Student: The target is a type II toxin-antitoxin system RelE/ParE family toxin from Legionella sainthelensi.

Target sequence: MIINFQDKLTEDIFNEVSGRYSRKLPSELHKQAQRKLDMIHAATLINTLKIPPSNKLVKLCGNLSEYWRIKIDKQWAFIFR

Starting minibinder: MSKVVRVTVPAEASERVRHLALYRAHMKAGGDAIIMYRIEPDGRLVIYYLAPEEEEDEEVSEEDQ

Predicted structure:
Amino acid sequence: MIINFQDKLTEDIFNEVSGRYSRKLPSELHKQAQRKLDMIHAATLINTLKIPPSNKLVKLCGNLSEYWRIKIDKQWAFIFR
Amino acid sequence: MSKVVRVTVPAEASERVRHLALYRAHMKAGGDAIIMYRIEPDGRLVIYYLAPEEEEDEEVSEEDQ
Repeated sequence: MIINFQDKLTEDIFNEVSGRYSRKLPSELHKQAQRKLDMIHAATLINTLKIPPSNKLVKLCGNLSEYWRIKIDKQWAFIFR
Repeated sequence: MSKVVRVTVPAEASERVRHLALYRAHMKAGGDAIIMYRIEPDGRLVIYYLAPEEEEDEEVSEEDQ
């Protein structure tokens, strides 16, 4: 079965964190991260990502002025362009 | 092949240091890559990205300016 590249990033990061901290990360966090990645890749216009408001979409400044950030939860976020 | 690289930025780091760490991560991962980060309860910024195997994990210091 071929796994999507976005799934690979999320999977690898969560495996890395679980291994280094010897603790089980919530499956809901993993699912939420995958949902947010799907939103990023499906959006043809950045304003689509303003919904849901929990994304807390912001445009970054300075050297990252071409980049945007959305939140996954209180602690985690993605940065992308 | 690629691997997950982790960059840890100290809680006392300035916004400039944090911003530069994120910028460097994007440069290392590729400009179109998606970067993931976490804010630890103690205030540390931990950045995760996929990069070529030769990239190493990093602990950022104030001197990395």

Tutor: All structures and binding effects here are computed predictions, not measurements.

Student: What do the binder replacements M27H, M36S and I39N do? M27 grazes target Y67, M36 packs against target I13, F14, W76 and F78, and I39 pairs backbones with target Q75.

Tutor: Predicted affinity falls sharply, and no reliable pose emerges. Serine probably cannot fill methionine's hydrophobic pocket, though the replacements aren't tested separately.

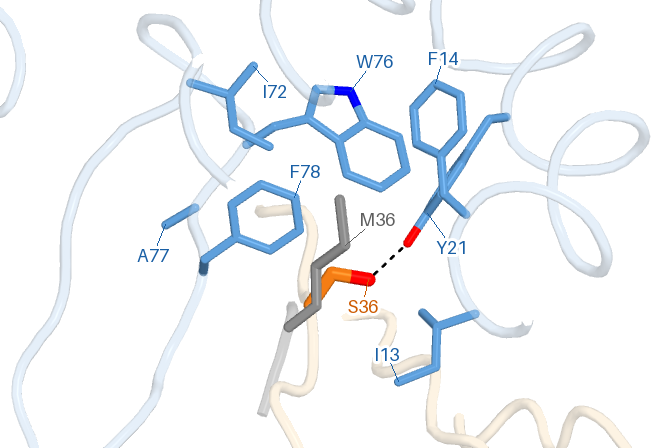
M36S near target I13, F14, W76 and F78, with the old side chain gray, the new one orange and target residues blue. Only one of the repeated predictions is pictured each time, with dashes for its possible hydrogen bonds; the description keeps to bonds found in a majority of the models.

Student: Back on the starting baseline, what about Y23K, R38F and L50F? On the target, Y23 touches N63 and L64, R38 hydrogen-bonds to Y21 and touches W76, and L50 meets F5 and L9.

Tutor: The variant ranks worse. K23 hydrogen-bonds to target N63's backbone, but F38 cannot bond to Y21 and F50 leaves L9. Binder D32 also loses its salt bridge to target R81, so lost polar contacts may contribute.

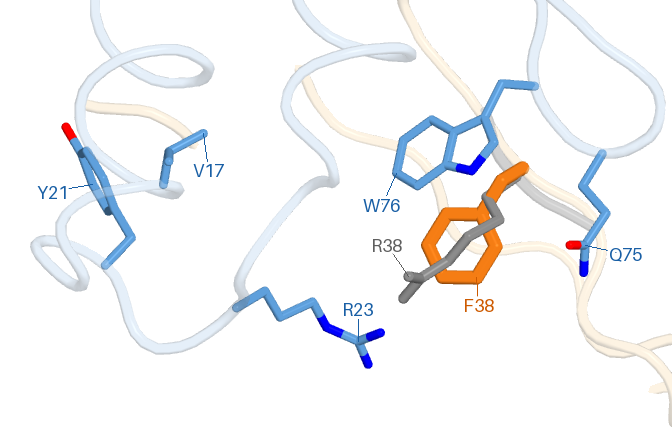
R38F near target Y21, Q75 and W76.

Student: And R6Y, D32E and R38M? R6 lies against target R20 despite their like charges, D32 pairs with R81, and R38 contacts Y21 and W76.

Tutor: The modelled interface deteriorates greatly. E32 keeps the salt bridge, but Y6 leaves R20, M38 lacks the Y21 bond, and binder V4 slips off target D12 and I13. Those losses may outweigh any relief of repulsion.

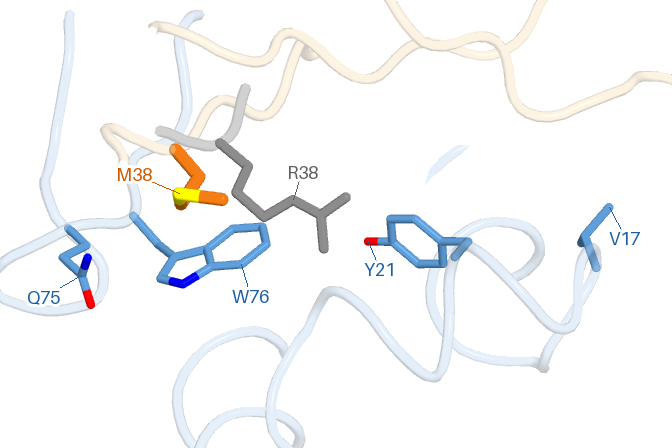
R38M near target Y21, Q75 and W76.

Student: Next come A33G, I34V, Y37A and Y48W. On the target, A33 grazes I79; I34 touches L37, F78 and F80; Y37 covers R69, A77 and I79; and Y48 meets I13, V17 and W76.

Tutor: Predicted binding is greatly reduced, with no dependable pose. Shrinking I34 and Y37 plausibly removes important packing, while tryptophan may crowd position 48.

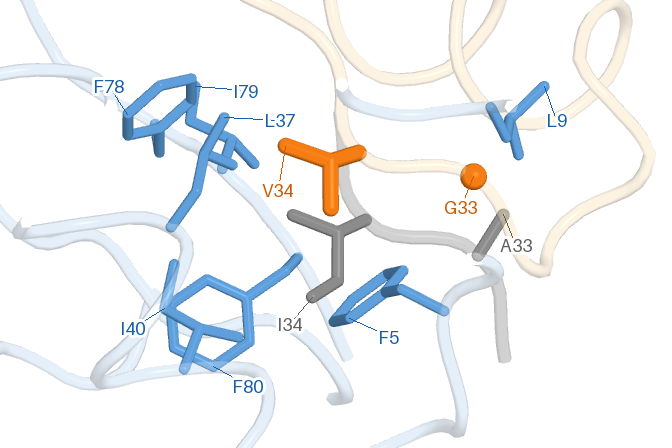
I34V and A33G near target L37, F78, I79 and F80.

Student: How about H19N, H26L and E54G? H19 touches target L64 and hydrogen-bonds to C61's backbone, H26 contacts L64, Y67 and I79, and E54 has no steady partner.

Tutor: Predicted affinity rises, making this the baseline. N19 keeps only L64, L26 packs against Y67 and I79, and binder R6 gains a hydrogen bond to target Y21. Leucine may suit that nonpolar patch better than histidine, but the credit can't be assigned.

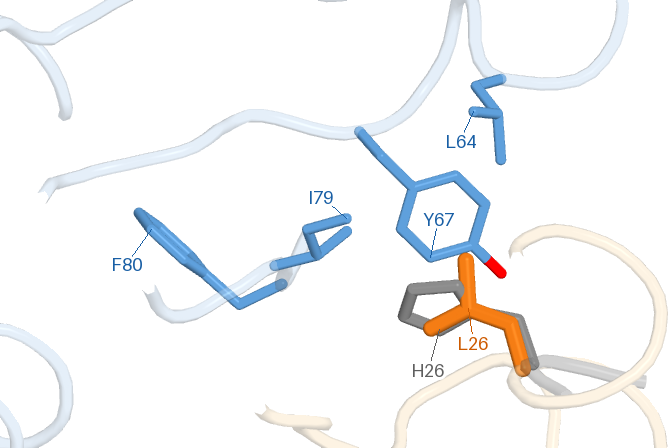
H26L near target L64, Y67 and I79.

Student: From there, what of L26I, D32H and M36F? L26 touches target Y67 and I79, D32 pairs with R81, and M36 fills the pocket by I13 and F14.

Tutor: It is far inferior by the score, and the pose shifts. I26 loses I79, H32 loses the salt bridge, and F36 trades I13 and F14 for target Y21 and L25. A rigid ring may fit where methionine sat only by displacing the binder.

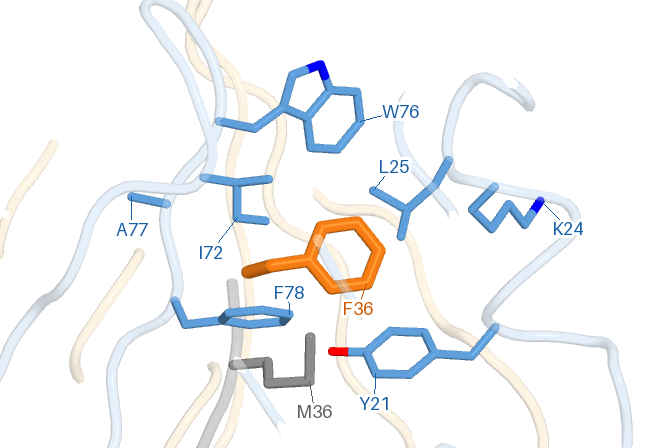
M36F near target Y21, L25, W76 and F78.

Student: What about L26H, I34L, Y37F and L50F? On the target, L26 meets Y67 and I79, I34 touches L9, L37, F78 and F80, Y37 lies over R69, A77 and I79, and L50 touches L9.

Tutor: The variant ranks much worse and has no convincing pose. Restoring H26 while reshaping both side chains beside target L9 may disturb too much packing.

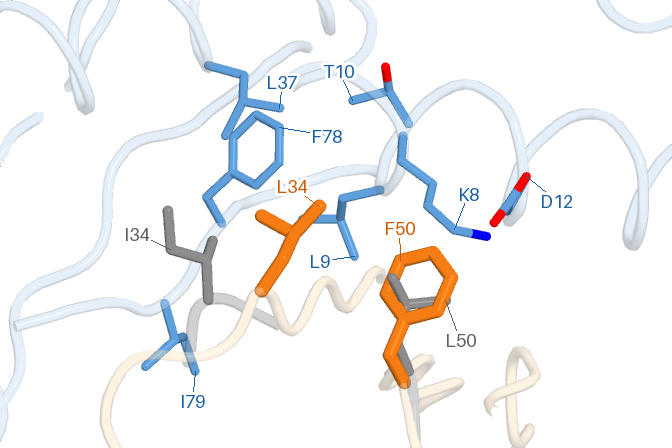
I34L and L50F, laid onto the earlier pose, near target L9, L37 and F78.

Student: And I35Y, E40D and L50I? I35 packs and pairs backbones with target I79, E40 brushes Y21 and Q75, and L50 touches L9.

Tutor: Predicted affinity falls steeply. Y35 keeps both I79 interactions, but D40 has no steady contact, and in a shifted pose I50 moves to target V17, R20 and Y21. The new shapes may hinder the original seating.

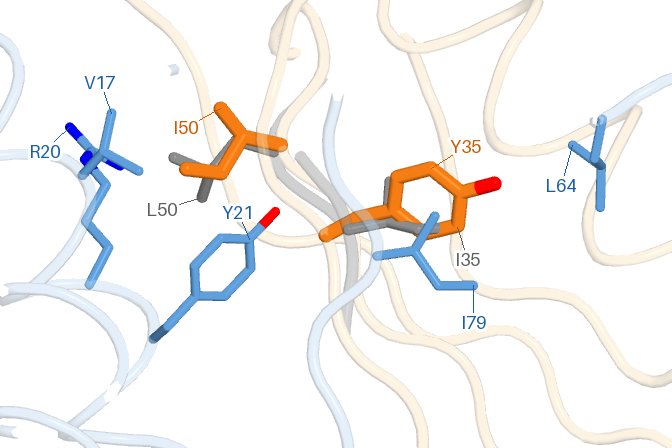
I35Y and L50I near target V17, R20, Y21 and I79, with the old binder laid onto the new pose.

Student: Take R6N, Y37F, I39V and L50F. On the target, R6 contacts R20 and Y21, Y37 covers R69, A77 and I79, I39 bonds through its backbone to Q75, and L50 touches L9.

Tutor: Predicted binding is reduced. F37 and V39 preserve their contacts, so the cost may lie elsewhere: N6 only brushes target K24, F50 leaves L9, and binder D57 loses its salt bridge to target R20.

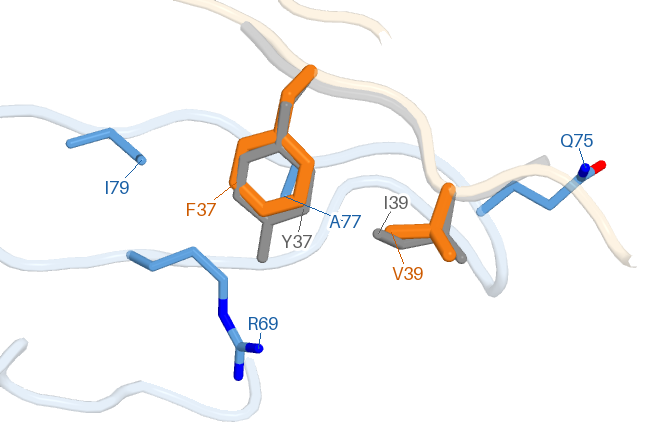
Y37F and I39V near target R69, Q75, A77 and I79, with the old binder laid onto the new pose.

Student: What happens with L22Y, I34G and R38N? L22 touches target L64 and I79, I34 sits among L9, L37, F78 and F80, and R38 rests on W76 near positively charged R23.

Tutor: The modelled interface deteriorates. Y22 and N38 keep their packing partners, but G34 makes only glancing contact. Emptying that hydrophobic pocket is the likeliest cost.

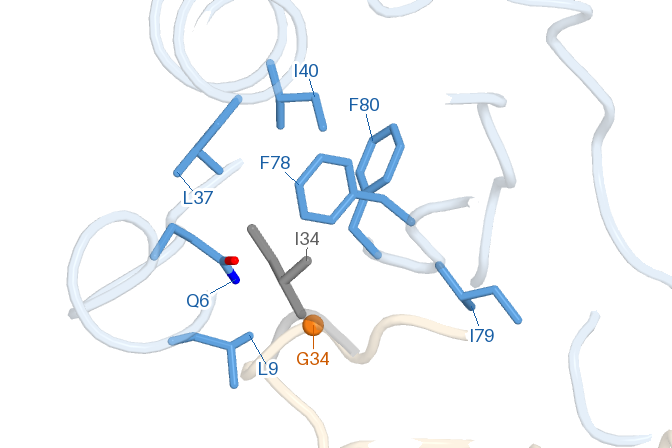
I34G near target L9, L37, F78 and F80.

Student: And S2V, L22H and I35M? S2 grazes target K8, L22 touches L64 and I79, and I35 lies along I79.

Tutor: This ranks worse. V2 has no steady partner and H22 keeps its contacts. M35 retains backbone pairing, but both it and binder L26 stop packing on target I79, which probably leaves that nonpolar side chain poorly covered.

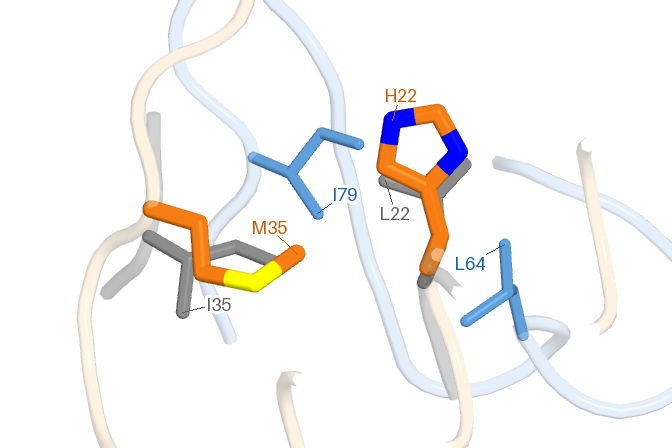
I35M and L22H near target L64 and I79.

Student: How do I34L, Y48E and D57I fare? On the target, I34 occupies the pocket by L9, Y48 covers I13, V17 and W76, and D57 pairs with R20.

Tutor: Predicted binding is sharply reduced. L34 loses L9, E48 only skims target Y21 and W76, and I57 cannot form the salt bridge. Exchanging a ring for a charge on a hydrophobic surface probably hurts.

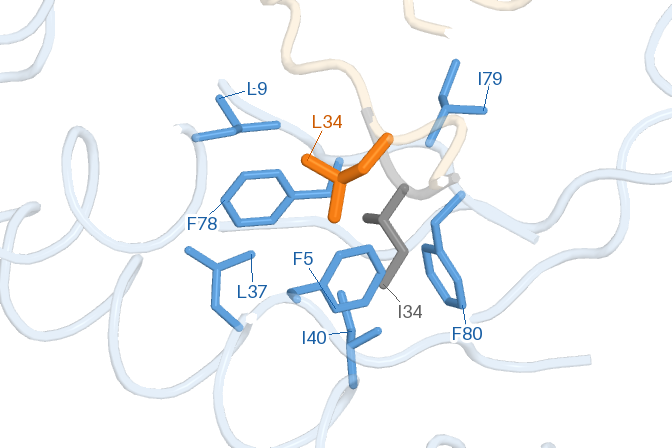
I34L near target L9, L37, F78 and F80.

Student: What about A11P, A25S, E55V and E63N? None of these binder positions steadily touches the target.

Tutor: The variant is superior by the score and becomes the baseline. The new residues make no steady contact either, while the hydrogen bond to target Q75 from binder I39's backbone gives way to one from R38. The contacts don't clearly explain the gain, though proline might stiffen its loop.

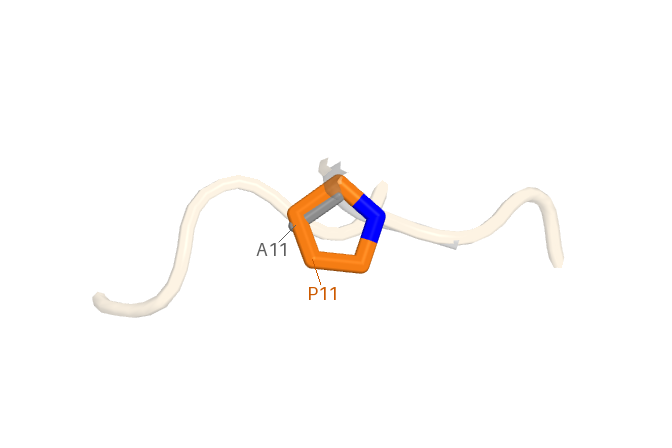
A11P, with no target residue close enough to be drawn.

Student: On that baseline, what do V4W, R6Q and L26F do? V4 touches target D12, I13 and E16, R6 contacts R20 and Y21, and L26 meets Y67 and I79.

Tutor: Predicted affinity falls. F26 adds target L64, but the pose shifts, W4 and Q6 end up by target K24, and binder M36 loses I13. Tryptophan may be too large for valine's site.

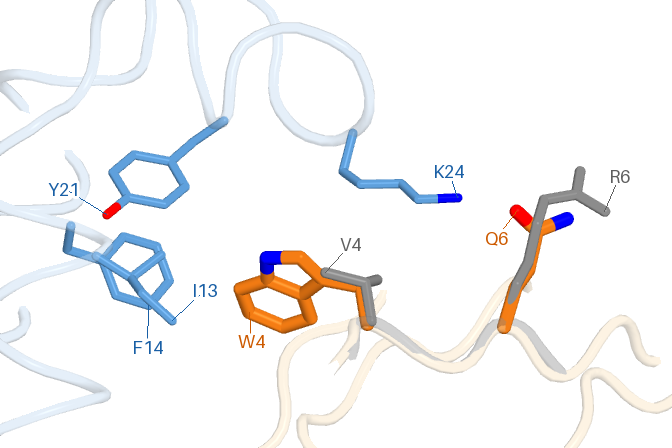
V4W and R6Q near target I13, Y21 and K24, with the old binder laid onto the new pose.

Student: And A33L, I34L, I35T and Y37K? On the target, A33 brushes I79 and F80, I34 fills the pocket by L9, I35 pairs with I79, and Y37 pairs with A77 while covering R69.

Tutor: It ranks far worse. In a shifted pose, L33 takes over much of I34's pocket, and T35 and K37 lose their backbone pairing. The strand appears to slip out of register, and target R69 may repel the lysine.

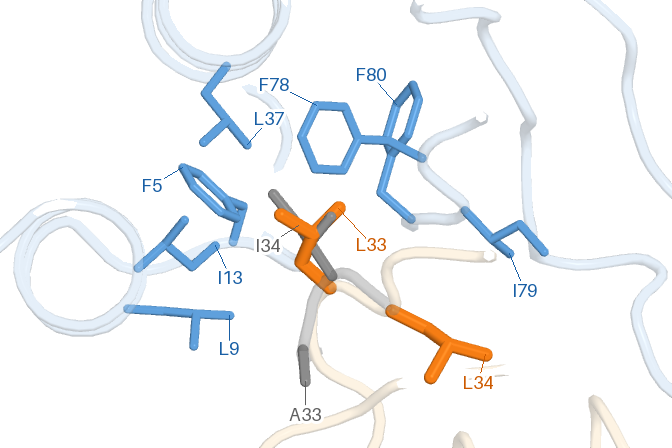
I34L and A33L near target L9, L37 and F80, with the old binder laid onto the new pose.

Student: What of M36F, Y37N, E40Q and R44A? M36 touches target I13, F14, W76 and F78, Y37 covers R69, A77 and I79, E40 hydrogen-bonds to Y21, and R44 grazes Y21.

Tutor: The modelled interface deteriorates badly. F36 again leaves I13 and F14, N37 keeps only backbone pairing, and Q40 and A44 have no steady partners. Poorer packing along the strand is a likely cause.

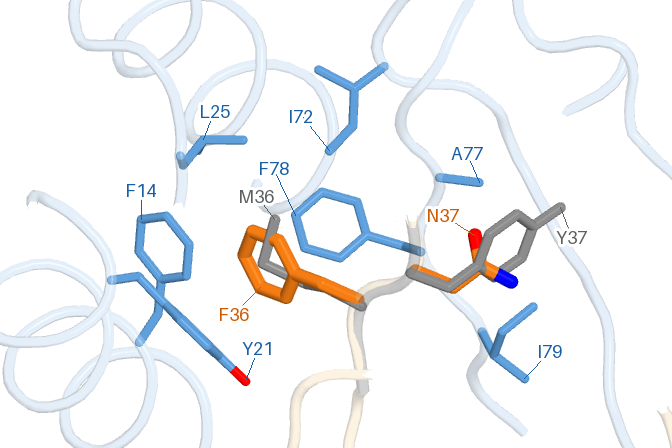
M36F and Y37N near target Y21, L25, A77 and F78, with the old binder laid onto the new pose.

Student: How about R6F, Y23N, M27I and Y37F? On the target, R6 contacts R20 and Y21, Y23 touches N63 and L64, M27 brushes Y67, and Y37 covers R69, A77 and I79.

Tutor: Predicted affinity falls a long way. F6 packs broadly and F37 keeps its contacts, but N23 loses N63 and I27 leaves Y67. Binder G31 and D32 lose their bonds to target Y67 and R81 respectively, suggesting a loosened loop.

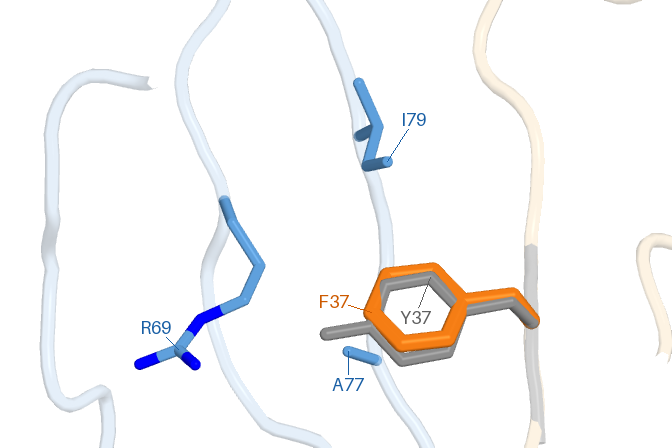
Y37F near target R69, A77 and I79.

Student: And N19L, M27Q and M36L? N19 touches target L64, M27 grazes Y67, and M36 reaches I13, F14, W76 and F78.

Tutor: The result is inferior by the score. L19 keeps L64, Q27 has no steady contact, and L36 misses F14. Leucine may lack methionine's reach.

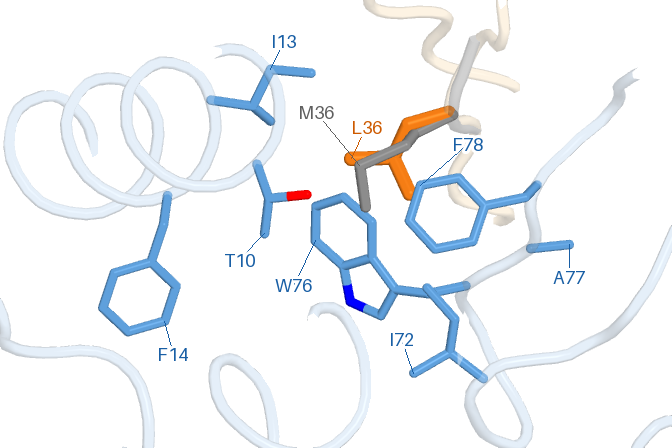
M36L near target I13, F14, W76 and F78.

Student: What about R6A, L26F and E40V? R6 rests on target R20, both it and E40 hydrogen-bond to Y21, and L26 touches Y67 and I79.

Tutor: Predicted binding is about unchanged, so the baseline stays. The pose shifts and both Y21 bonds go, while F26 adds target L64. Extra packing and less repulsion may offset the losses, so R6 and E40 don't look essential.

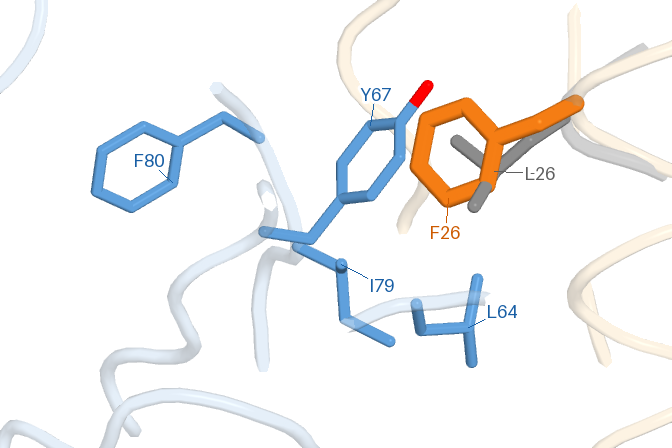
L26F near target L64, Y67 and I79, with the old binder laid onto the new pose.

Student: Which design is best overall?

Tutor: The one carrying H19N, H26L, E54G, A11P, A25S, E55V and E63N. It ranks far better than the start, with a confidently predicted interface.

Final sequence: MSKVVRVTVPPEASERVRNLALYRSLMKAGGDAIIMYRIEPDGRLVIYYLAPEGVEDEEVSENDQ

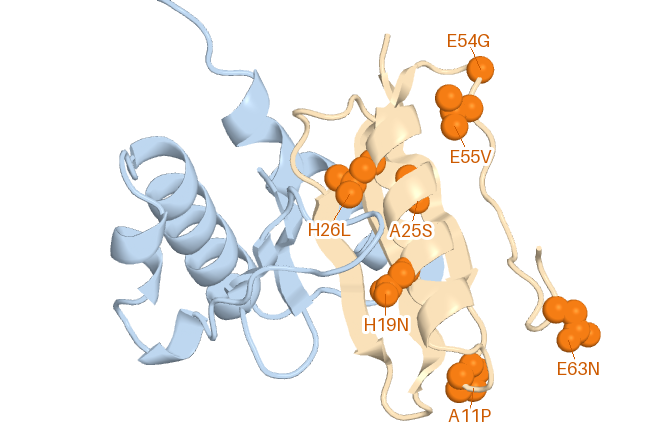
The whole final complex, target pale blue and binder pale orange, with side chains that differ from the start as orange spheres.

Student: What does this target want from a binder?

Tutor: Since the replacements came in groups, each preference is an inference. The predictions favor a binder strand whose positions 35, 37 and 39 pair backbones with target I79, A77 and Q75. Hydrophobic side chains flank that pairing: isoleucine at 34 against target L9, L37, F78 and F80, long, flexible methionine at 36 reaching F14, and aromatic rings at 37 and 48.

They also favor binder L22, L26 and I35 covering target I79, Y23 against target N63 and L64, compact V4 by I13, and L50 on L9. At the edges, acidic binder residues at 32 and 57 suit target R81 and R20.

The changes to avoid, by these predictions, are shrinking 34, 36 or 37, putting bulky rings at 4, 36 or 50, and placing a charge at 37 or 48.